Q: What chemical problem does this site on the urease accessory protein UreF from Dinoroseobacter shibae pose?

A: A binder has to cover nonpolar helical surface, rich in alanine and leucine, while accommodating charged side chains and the exposed backbone of nearby loops. Every structure and binding outcome here comes from computation rather than measurement.

Q: The target sequence is: MIAARLRLSQWLSPSFPVSGYAYSHGLEQAISTGDIADAEDLLAWLQALLTSGACQADGVLVARAAAGDPLEPLCEAAEALAGSAERWSETRDQGAAFVSTTNALCDTALRPMPYPVAVGARARALGLPVGEVVALYLQAFLGNLISGAVRLIPLGQTEGQQVSQSLHPTISTQARCLATRPLSEIGTGAVRAELAAMAHETQEVRIFRT

The starting design, a 70-residue minibinder, is: SPSFEDMSEEEKEEFIDYLGGDMAFKLYELFKKLIEDGQPTPNILENYELVREFLQKQYDQFLKEKAARQ

The predicted pose of the binder on its target:
Amino acid sequence: MIAARLRLSQWLSPSFPVSGYAYSHGLEQAISTGDIADAEDLLAWLQALLTSGACQADGVLVARAAAGDPLEPLCEAAEALAGSAERWSETRDQGAAFVSTTNALCDTALRPMPYPVAVGARARALGLPVGEVVALYLQAFLGNLISGAVRLIPLGQTEGQQVSQSLHPTISTQARCLATRPLSEIGTGAVRAELAAMAHETQEVRIFRT
Amino acid sequence: SPSFEDMSEEEKEEFIDYLGGDMAFKLYELFKKLIEDGQPTPNILENYELVREFLQKQYDQFLKEKAARQ
Repeated sequence: MIAARLRLSQWLSPSFPVSGYAYSHGLEQAISTGDIADAEDLLAWLQALLTSGACQADGVLVARAAAGDPLEPLCEAAEALAGSAERWSETRDQGAAFVSTTNALCDTALRPMPYPVAVGARARALGLPVGEVVALYLQAFLGNLISGAVRLIPLGQTEGQQVSQSLHPTISTQARCLATRPLSEIGTGAVRAELAAMAHETQEVRIFRT
Repeated sequence: SPSFEDMSEEEKEEFIDYLGGDMAFKLYELFKKLIEDGQPTPNILENYELVREFLQKQYDQFLKEKAARQ
């Protein structure tokens, strides 16, 4: 189990070559408008994101892939649940880079696939509890956003670590819940939130057209 | 009232532009496929109906706005 955890930790590390950028999920905009001005605001915002449809979707995809579910339906779901073309492009490109690098490390020929599905598919062979894989995935995901917030707000480095530590209970709860959640049980609240966002975008587009 | 499910490919492209992208259609196809490939659960059926109803409401509005431009 130590060797499996070392491999997963390597794969999820910030230095692993997965095409650079994280999609900010609105973090950058929230900082620029002043909605997030300090560590307390950031923590509250990230806790909300962690229970959001986007994190739920990624967590379920990682869990199902790690548990051995067929990958093609998971890849199709990843695209549909991305919520935007920008998010889809990011998860597709990160996944392709991840698969390329881990193919080289593992001497395999896994096909390119969206990032959460790719991570789960690789973790499948590690024999780790699925909940642990999801928890570490979510921690890496949030760590990248916290690193961005430290630069953009800005925050002190210790403040960033305090936010990260404060998220551990929520990460643990979400990982446990998502570890066994089938794709068919993506919550209706997540779907309603996505549709509401799409309705808002449609209305704004119509306002700026003739 | 016409169904969004019956529009031509040409009208679909115009409607997708009106929507600002094809994400709602991707959700629609996801839940439709989950229904076809497995036993429909109340959760899947509810999600499918939510997306279908959203698309139909948007299509009704799209047709109204298209007609008003004449």

How does it sit on the target?

A: Its first helix meets target T202, R206 and R209, its second lies against target A80 and M198, and its third runs from target S184 to R206. Throughout, residues numbered up to 70 are the binder's, and higher numbers are the target's.

Q: Take that design as the current lead. I claim the variant with L19H, L34F and N43W binds better. Agree or disagree?

A: Disagree; it's predicted to be about equal. In the lead, L19's backbone hydrogen-bonds to target T202, L34 grazes L183, and N43 hydrogen-bonds to the backbone of S184 and I186. Tryptophan lacks asparagine's amide, but the variant's placement is too uncertain to show what replaces those bonds.

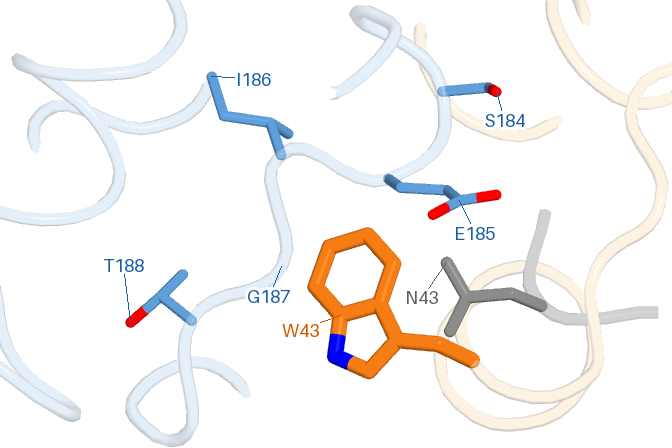
N43W is shown near target S184, E185 and I186, with the old side chain gray, the new one orange and target residues blue. In every panel, a dashed line is a polar contact in that particular model; a bond that most other predictions lack is treated as absent in the text.

Q: Before I order M23F, does it hurt binding?

A: No, it's essentially neutral in the prediction, so the lead stays. In helix 2, M23 rests against target M198, whereas phenylalanine reaches E79, G83, S84, A85 and W88. Losses elsewhere, including binder E46's salt bridge to R192, may offset that broader packing.

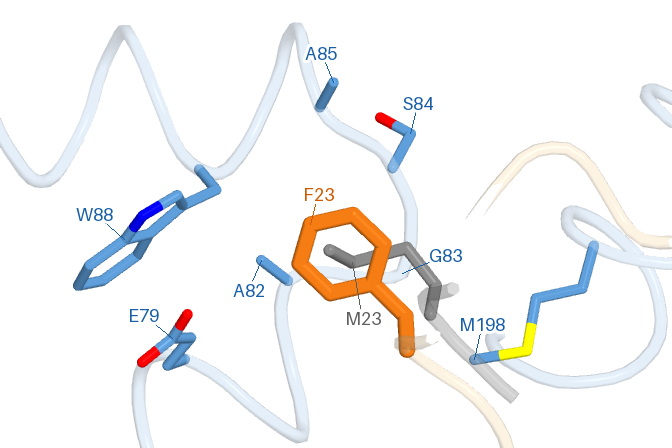
M23F is shown with target E79, S84, W88 and M198.

Q: Would swapping the lead for the A24I variant improve things?

A: No, it's a predicted lateral change. A24 in helix 2 only brushes target M198, and the larger isoleucine packs against it. Meanwhile binder E46 loses its contacts with T188 and R192, possibly cancelling the benefit.

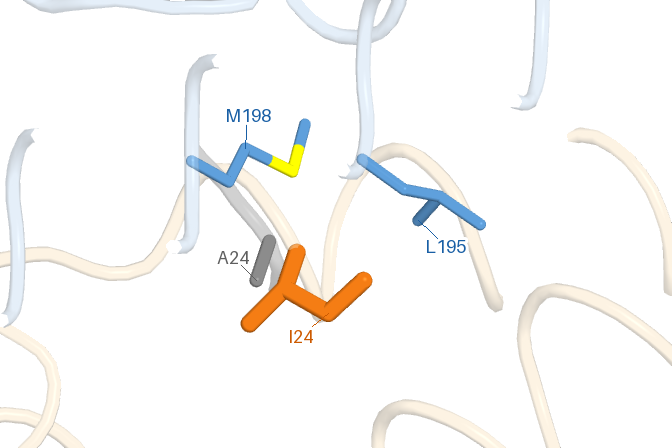
A24I is shown with target L195 and M198.

Q: Suppose I say F54V makes a better binder. Do you agree?

A: No; by the prediction it probably binds worse. F54 in helix 3 covers target L195, M198 and A199. Valine may be too short to span that nonpolar patch, though the variant has no reliable modelled arrangement to confirm it.

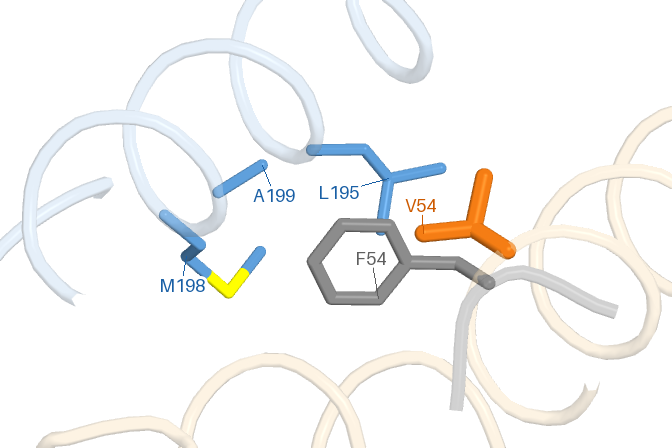
F54V is shown with target L195, M198 and A199.

Q: Is there any harm to binding in ordering D17E?

A: No, it's expected to be neutral. D17 in helix 1 makes a salt bridge and a backbone hydrogen bond with target R209. The longer glutamate loses the hydrogen bond but keeps the charge pairing, which seems to be enough.

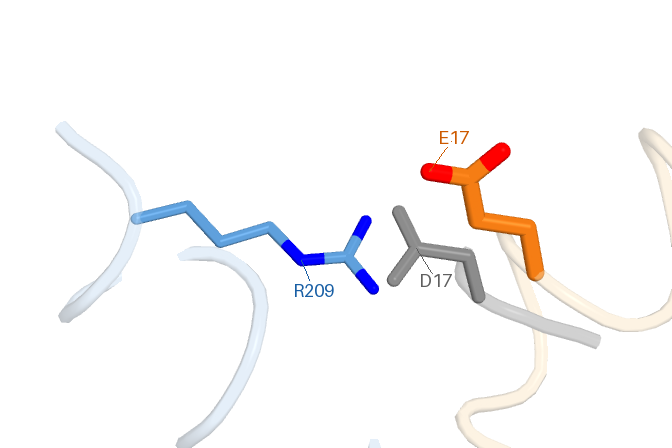
D17E is shown with target R209.

Q: Would moving to V51W be an improvement?

A: No, it's a predicted setback. V51 in helix 3 sits against target L195. Tryptophan is also hydrophobic, but its bulk may not fit a space suited to valine. The variant can't be placed with confidence, so crowding is only an inference.

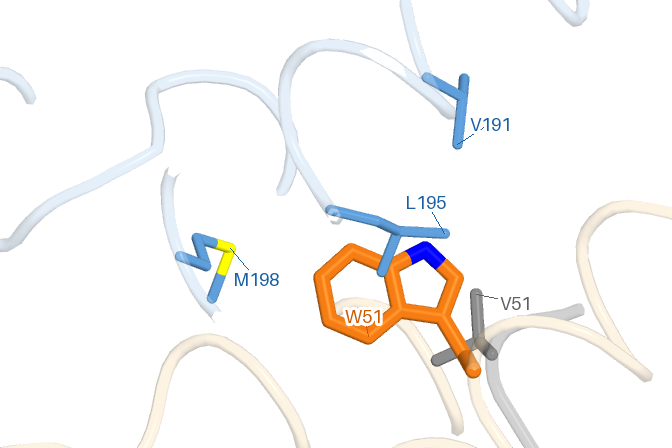
V51W is shown with target V191, L195 and M198.

Q: My claim is that L50Q beats the current lead. Agree?

A: Disagree; its computed binding is worse. L50 in helix 3 lies against target T188 and R192, polar residues that also offer carbon surface. Glutamine's amide may suit that surface less well, although its own contacts remain unresolved.

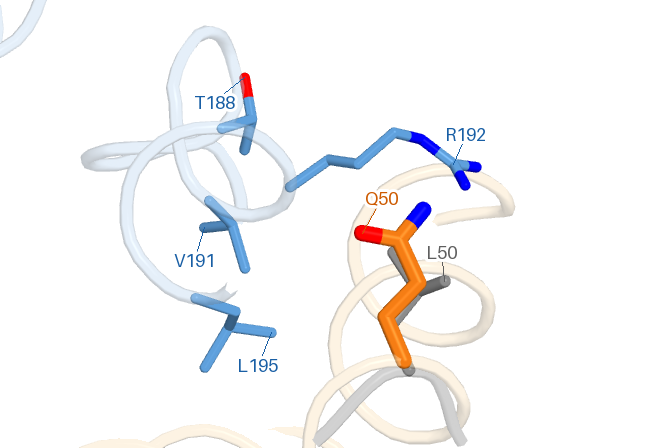
L50Q is shown with target T188, V191, R192 and L195.

Q: Before I order K33E, N43Y and E65Y together, do they hurt?

A: Yes, predicted binding suffers. In the lead, K33 pairs with target E76, E65 pairs with R206, and N43 bonds to the target's loop backbone. The substitutions respectively reverse a charge, remove a charge and replace a small amide with a ring. Any could be responsible, and there is no dependable structure to separate them.

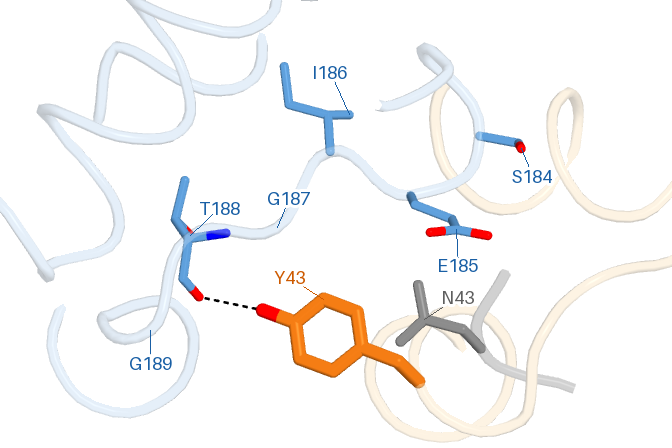
N43Y is shown with target S184, E185 and I186.

Q: Would trading the lead for I44A help?

A: Yes, it's a predicted improvement and becomes the current lead. This helix 3 position touches target S184 with either side chain. Binder L34 gains packing against L183, while K33 loses its salt bridge to E76. The smaller alanine may let the binder settle more comfortably against the loop.

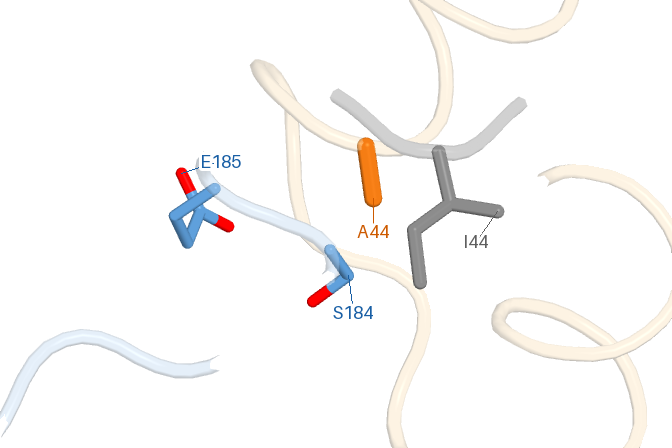
I44A is shown with target S184 and E185.

Q: With I44A in place, I claim M23F is better. Agree or disagree?

A: Agree; it's predicted to bind far better and is carried forward. Here M23 contacts just target S84, while the flat phenyl ring spreads across E79, G83, S84, A85 and W88. The ring had those same partners in the starting design, but now nothing is lost elsewhere. Its value apparently depends on how the rest of the binder sits.

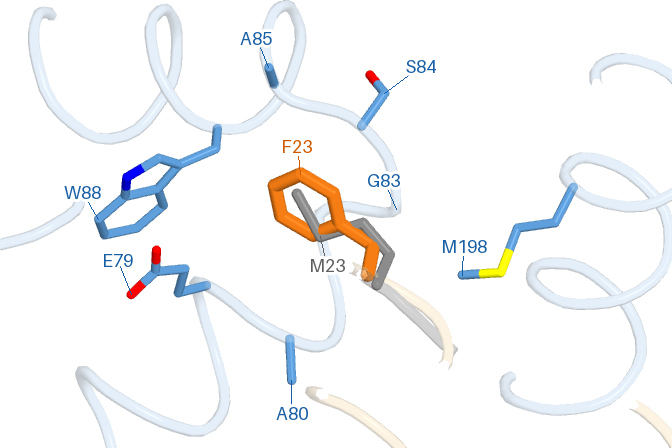
M23F is shown with target E79, G83, S84, A85 and W88.

Q: If I order L27W, E46T and L50S together, does binding suffer?

A: Yes, it's predicted to be far worse. L27 in helix 2 touches target A80 and L81; tryptophan keeps both, bonds to A80's backbone and reaches V191, E194, L195 and M198. In helix 3, however, T46 gives up the T188 packing and R192 salt bridge, and S50 only skims surface that leucine covered. Those losses may outweigh the added packing, or the large ring may itself unsettle the fit.

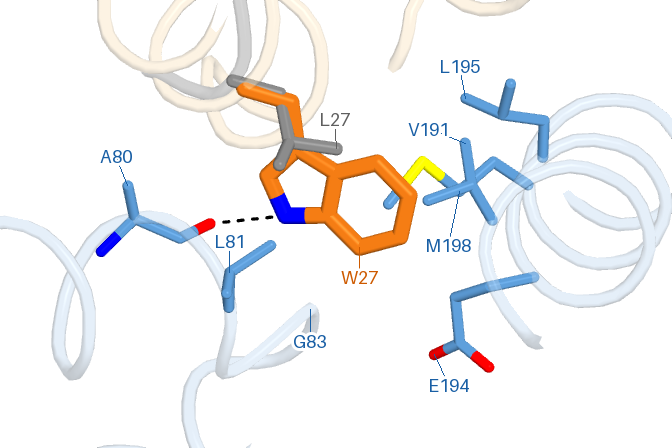
L27W is shown with target A80, L81, V191, L195 and M198.

Q: Would switching to I16V, D17E and F23H improve on the lead?

A: No, that's a modelled setback. Position 16 has no stable target contact either way, and E17 loses D17's faint touch on R209. H23 keeps target G83 and S84 and picks up M198, but leaves E79, A85 and W88. The smaller, more polar ring is a plausible cause, though it isn't isolated, and binder E65 also loses its salt bridge to R206.

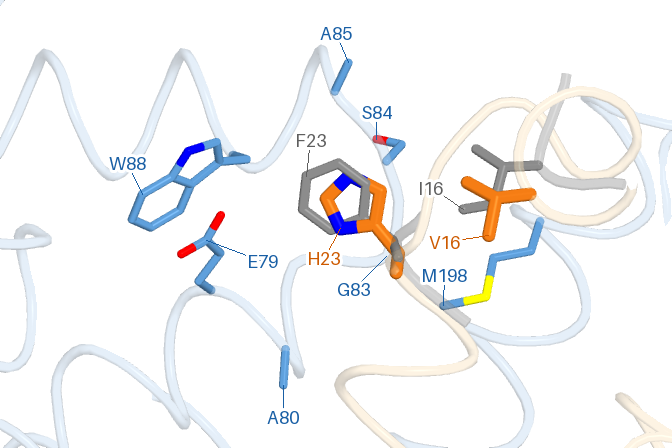
F23H and I16V are shown with target E79, G83, S84, W88 and M198.

Q: Say I claim D22E is the better binder. Do you agree?

A: No; the prediction is about equal. Neither acid at this helix 2 position engages the target consistently, and the charge is unchanged. Binder D17 gains packing against R209 without evident benefit.

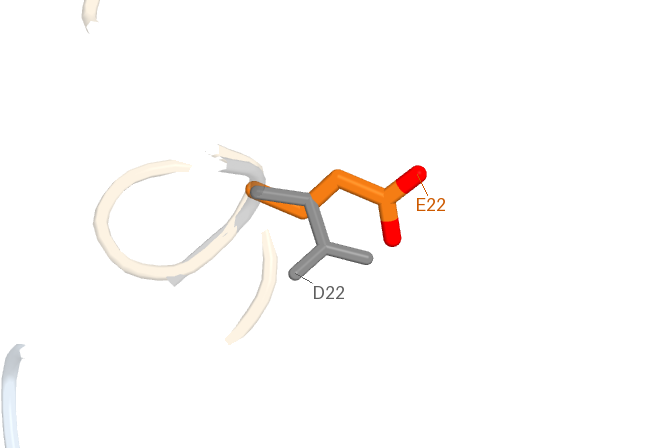
D22E is shown with no target residue near enough to draw.

Q: Before F23Y goes on the order sheet, does it cost any binding?

A: No, it's computed to be essentially neutral, and F23 stays. Tyrosine still covers target E79, G83, S84 and A85, though not W88, and binder Q39 gains a hydrogen bond to S84's distant counterpart, S184. The shared six-membered ring appears to supply the useful packing.

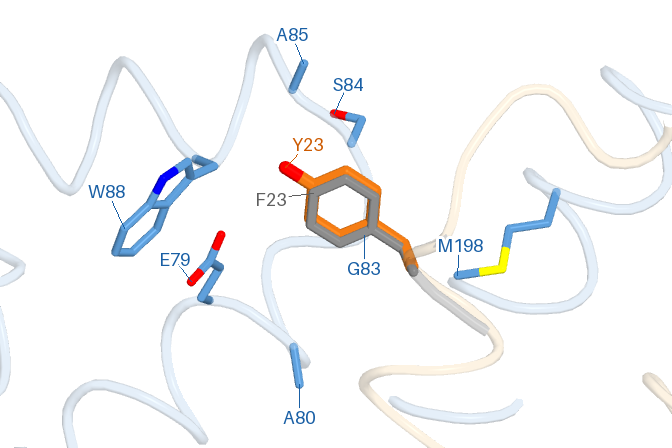
F23Y is shown with target E79, G83, S84, A85 and W88.

Q: Would the variant with S1G, D22E and E49Q be a step up?

A: Yes, it's a predicted improvement and becomes the current lead. None of these positions, at the N-terminus and in helices 2 and 3, holds a steady target contact before or after. Binder T41 gains packing against S184 and L50 loses it against T188, which doesn't clearly explain the result. D22E alone is neutral, but its role in combination is unknown.

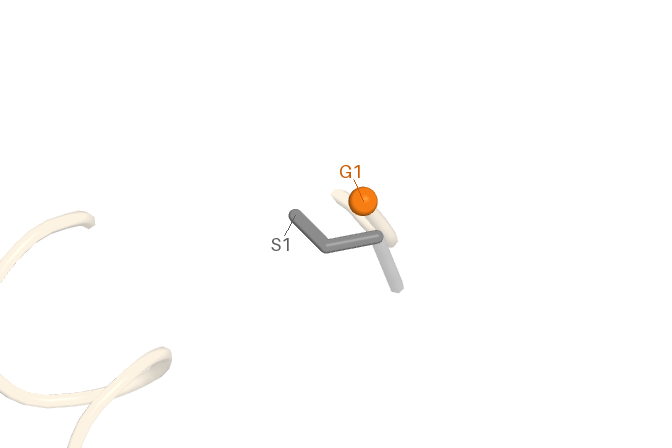
S1G is shown with no target residue near enough to draw.

Q: I claim L50Y improves on that lead. Agree or disagree?

A: Disagree; expected binding is about the same. L50 now rests against target R192, and tyrosine adds T188, but binder E46 loses its salt bridge to R192. The position seems to tolerate a large ring that preserves carbon surface.

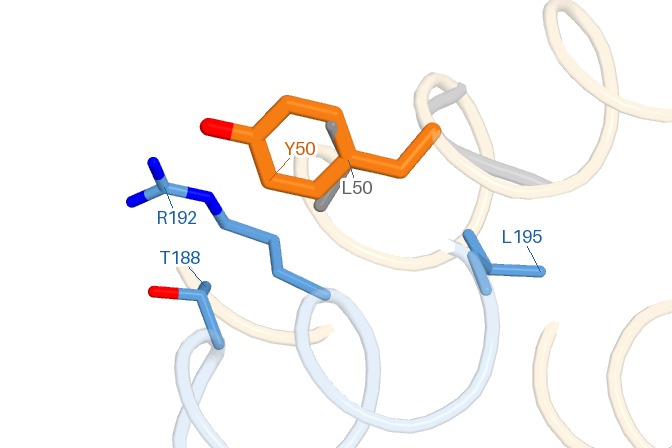
L50Y is shown with target T188, R192 and L195.

Q: Would ordering L19Y, N47S and F54Y together hurt binding?

A: Yes, predicted binding falls sharply. Y19 keeps its backbone bond to target T202 and adds packing there and a hydrogen bond to R206. Y54 retains phenylalanine's partners and bonds to A199's backbone. S47 bonds to T188 but gives up asparagine's hydrogen bond to the I186 backbone and its packing against T188 and V191. Binder T41 and N43 also lose bonds to that loop's backbone. A disturbed grip on the loop is a reasonable suspect, but N47S is not tested alone.

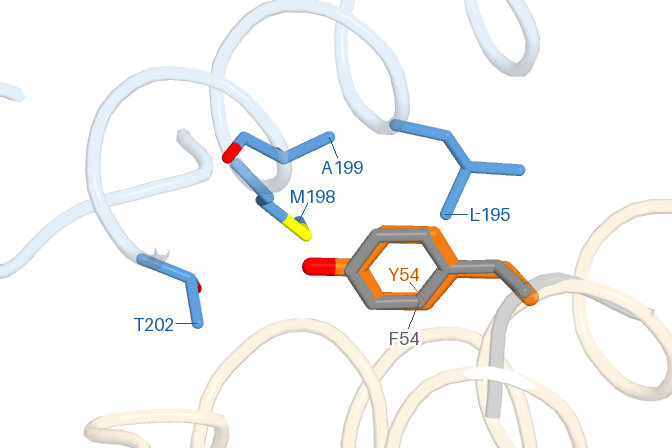
F54Y is shown with target L195, M198, A199 and T202.

Q: Which design comes out best overall?

A: The one carrying S1G, D22E, M23F, I44A and E49Q. It is predicted to bind far better than the start, with a confidently modelled interface. Its sequence is: GPSFEDMSEEEKEEFIDYLGGEFAFKLYELFKKLIEDGQPTPNALENYQLVREFLQKQYDQFLKEKAARQ

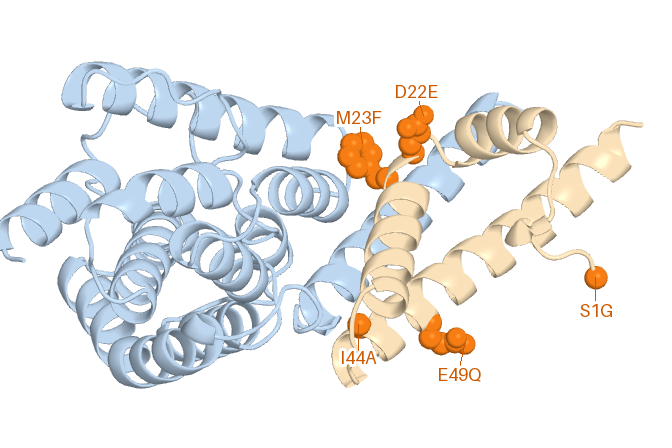
The final complex has the target pale blue, the binder pale orange and side chains that differ from the start as orange spheres.

Q: So what does this target want from a binder?

A: The predictions favor phenylalanine or tyrosine at binder position 23, across the target surface around G83 and S84, together with a small residue at 44, beside S184. The best design also grips the backbone of target S184 to I186 through T41, N43 and N47, and variants that replace either asparagine, always alongside other substitutions, fare no better or fare worse.

They favor keeping nonpolar packing too: leucines at 27 and 30 against target A80, leucine or tyrosine at 50, compact valine at 51, and probably phenylalanine at 54 over L195, M198 and A199. Around that packing, binder D17, K26, E46 and E65 pair with target R209, E79, R192 and R206, respectively.

They argue against glutamine or perhaps serine at 50, great bulk at 51 and, less firmly, a short side chain at 54. Extra contacts alone don't ensure better predicted binding, especially when existing packing or backbone hydrogen bonds are lost along the way.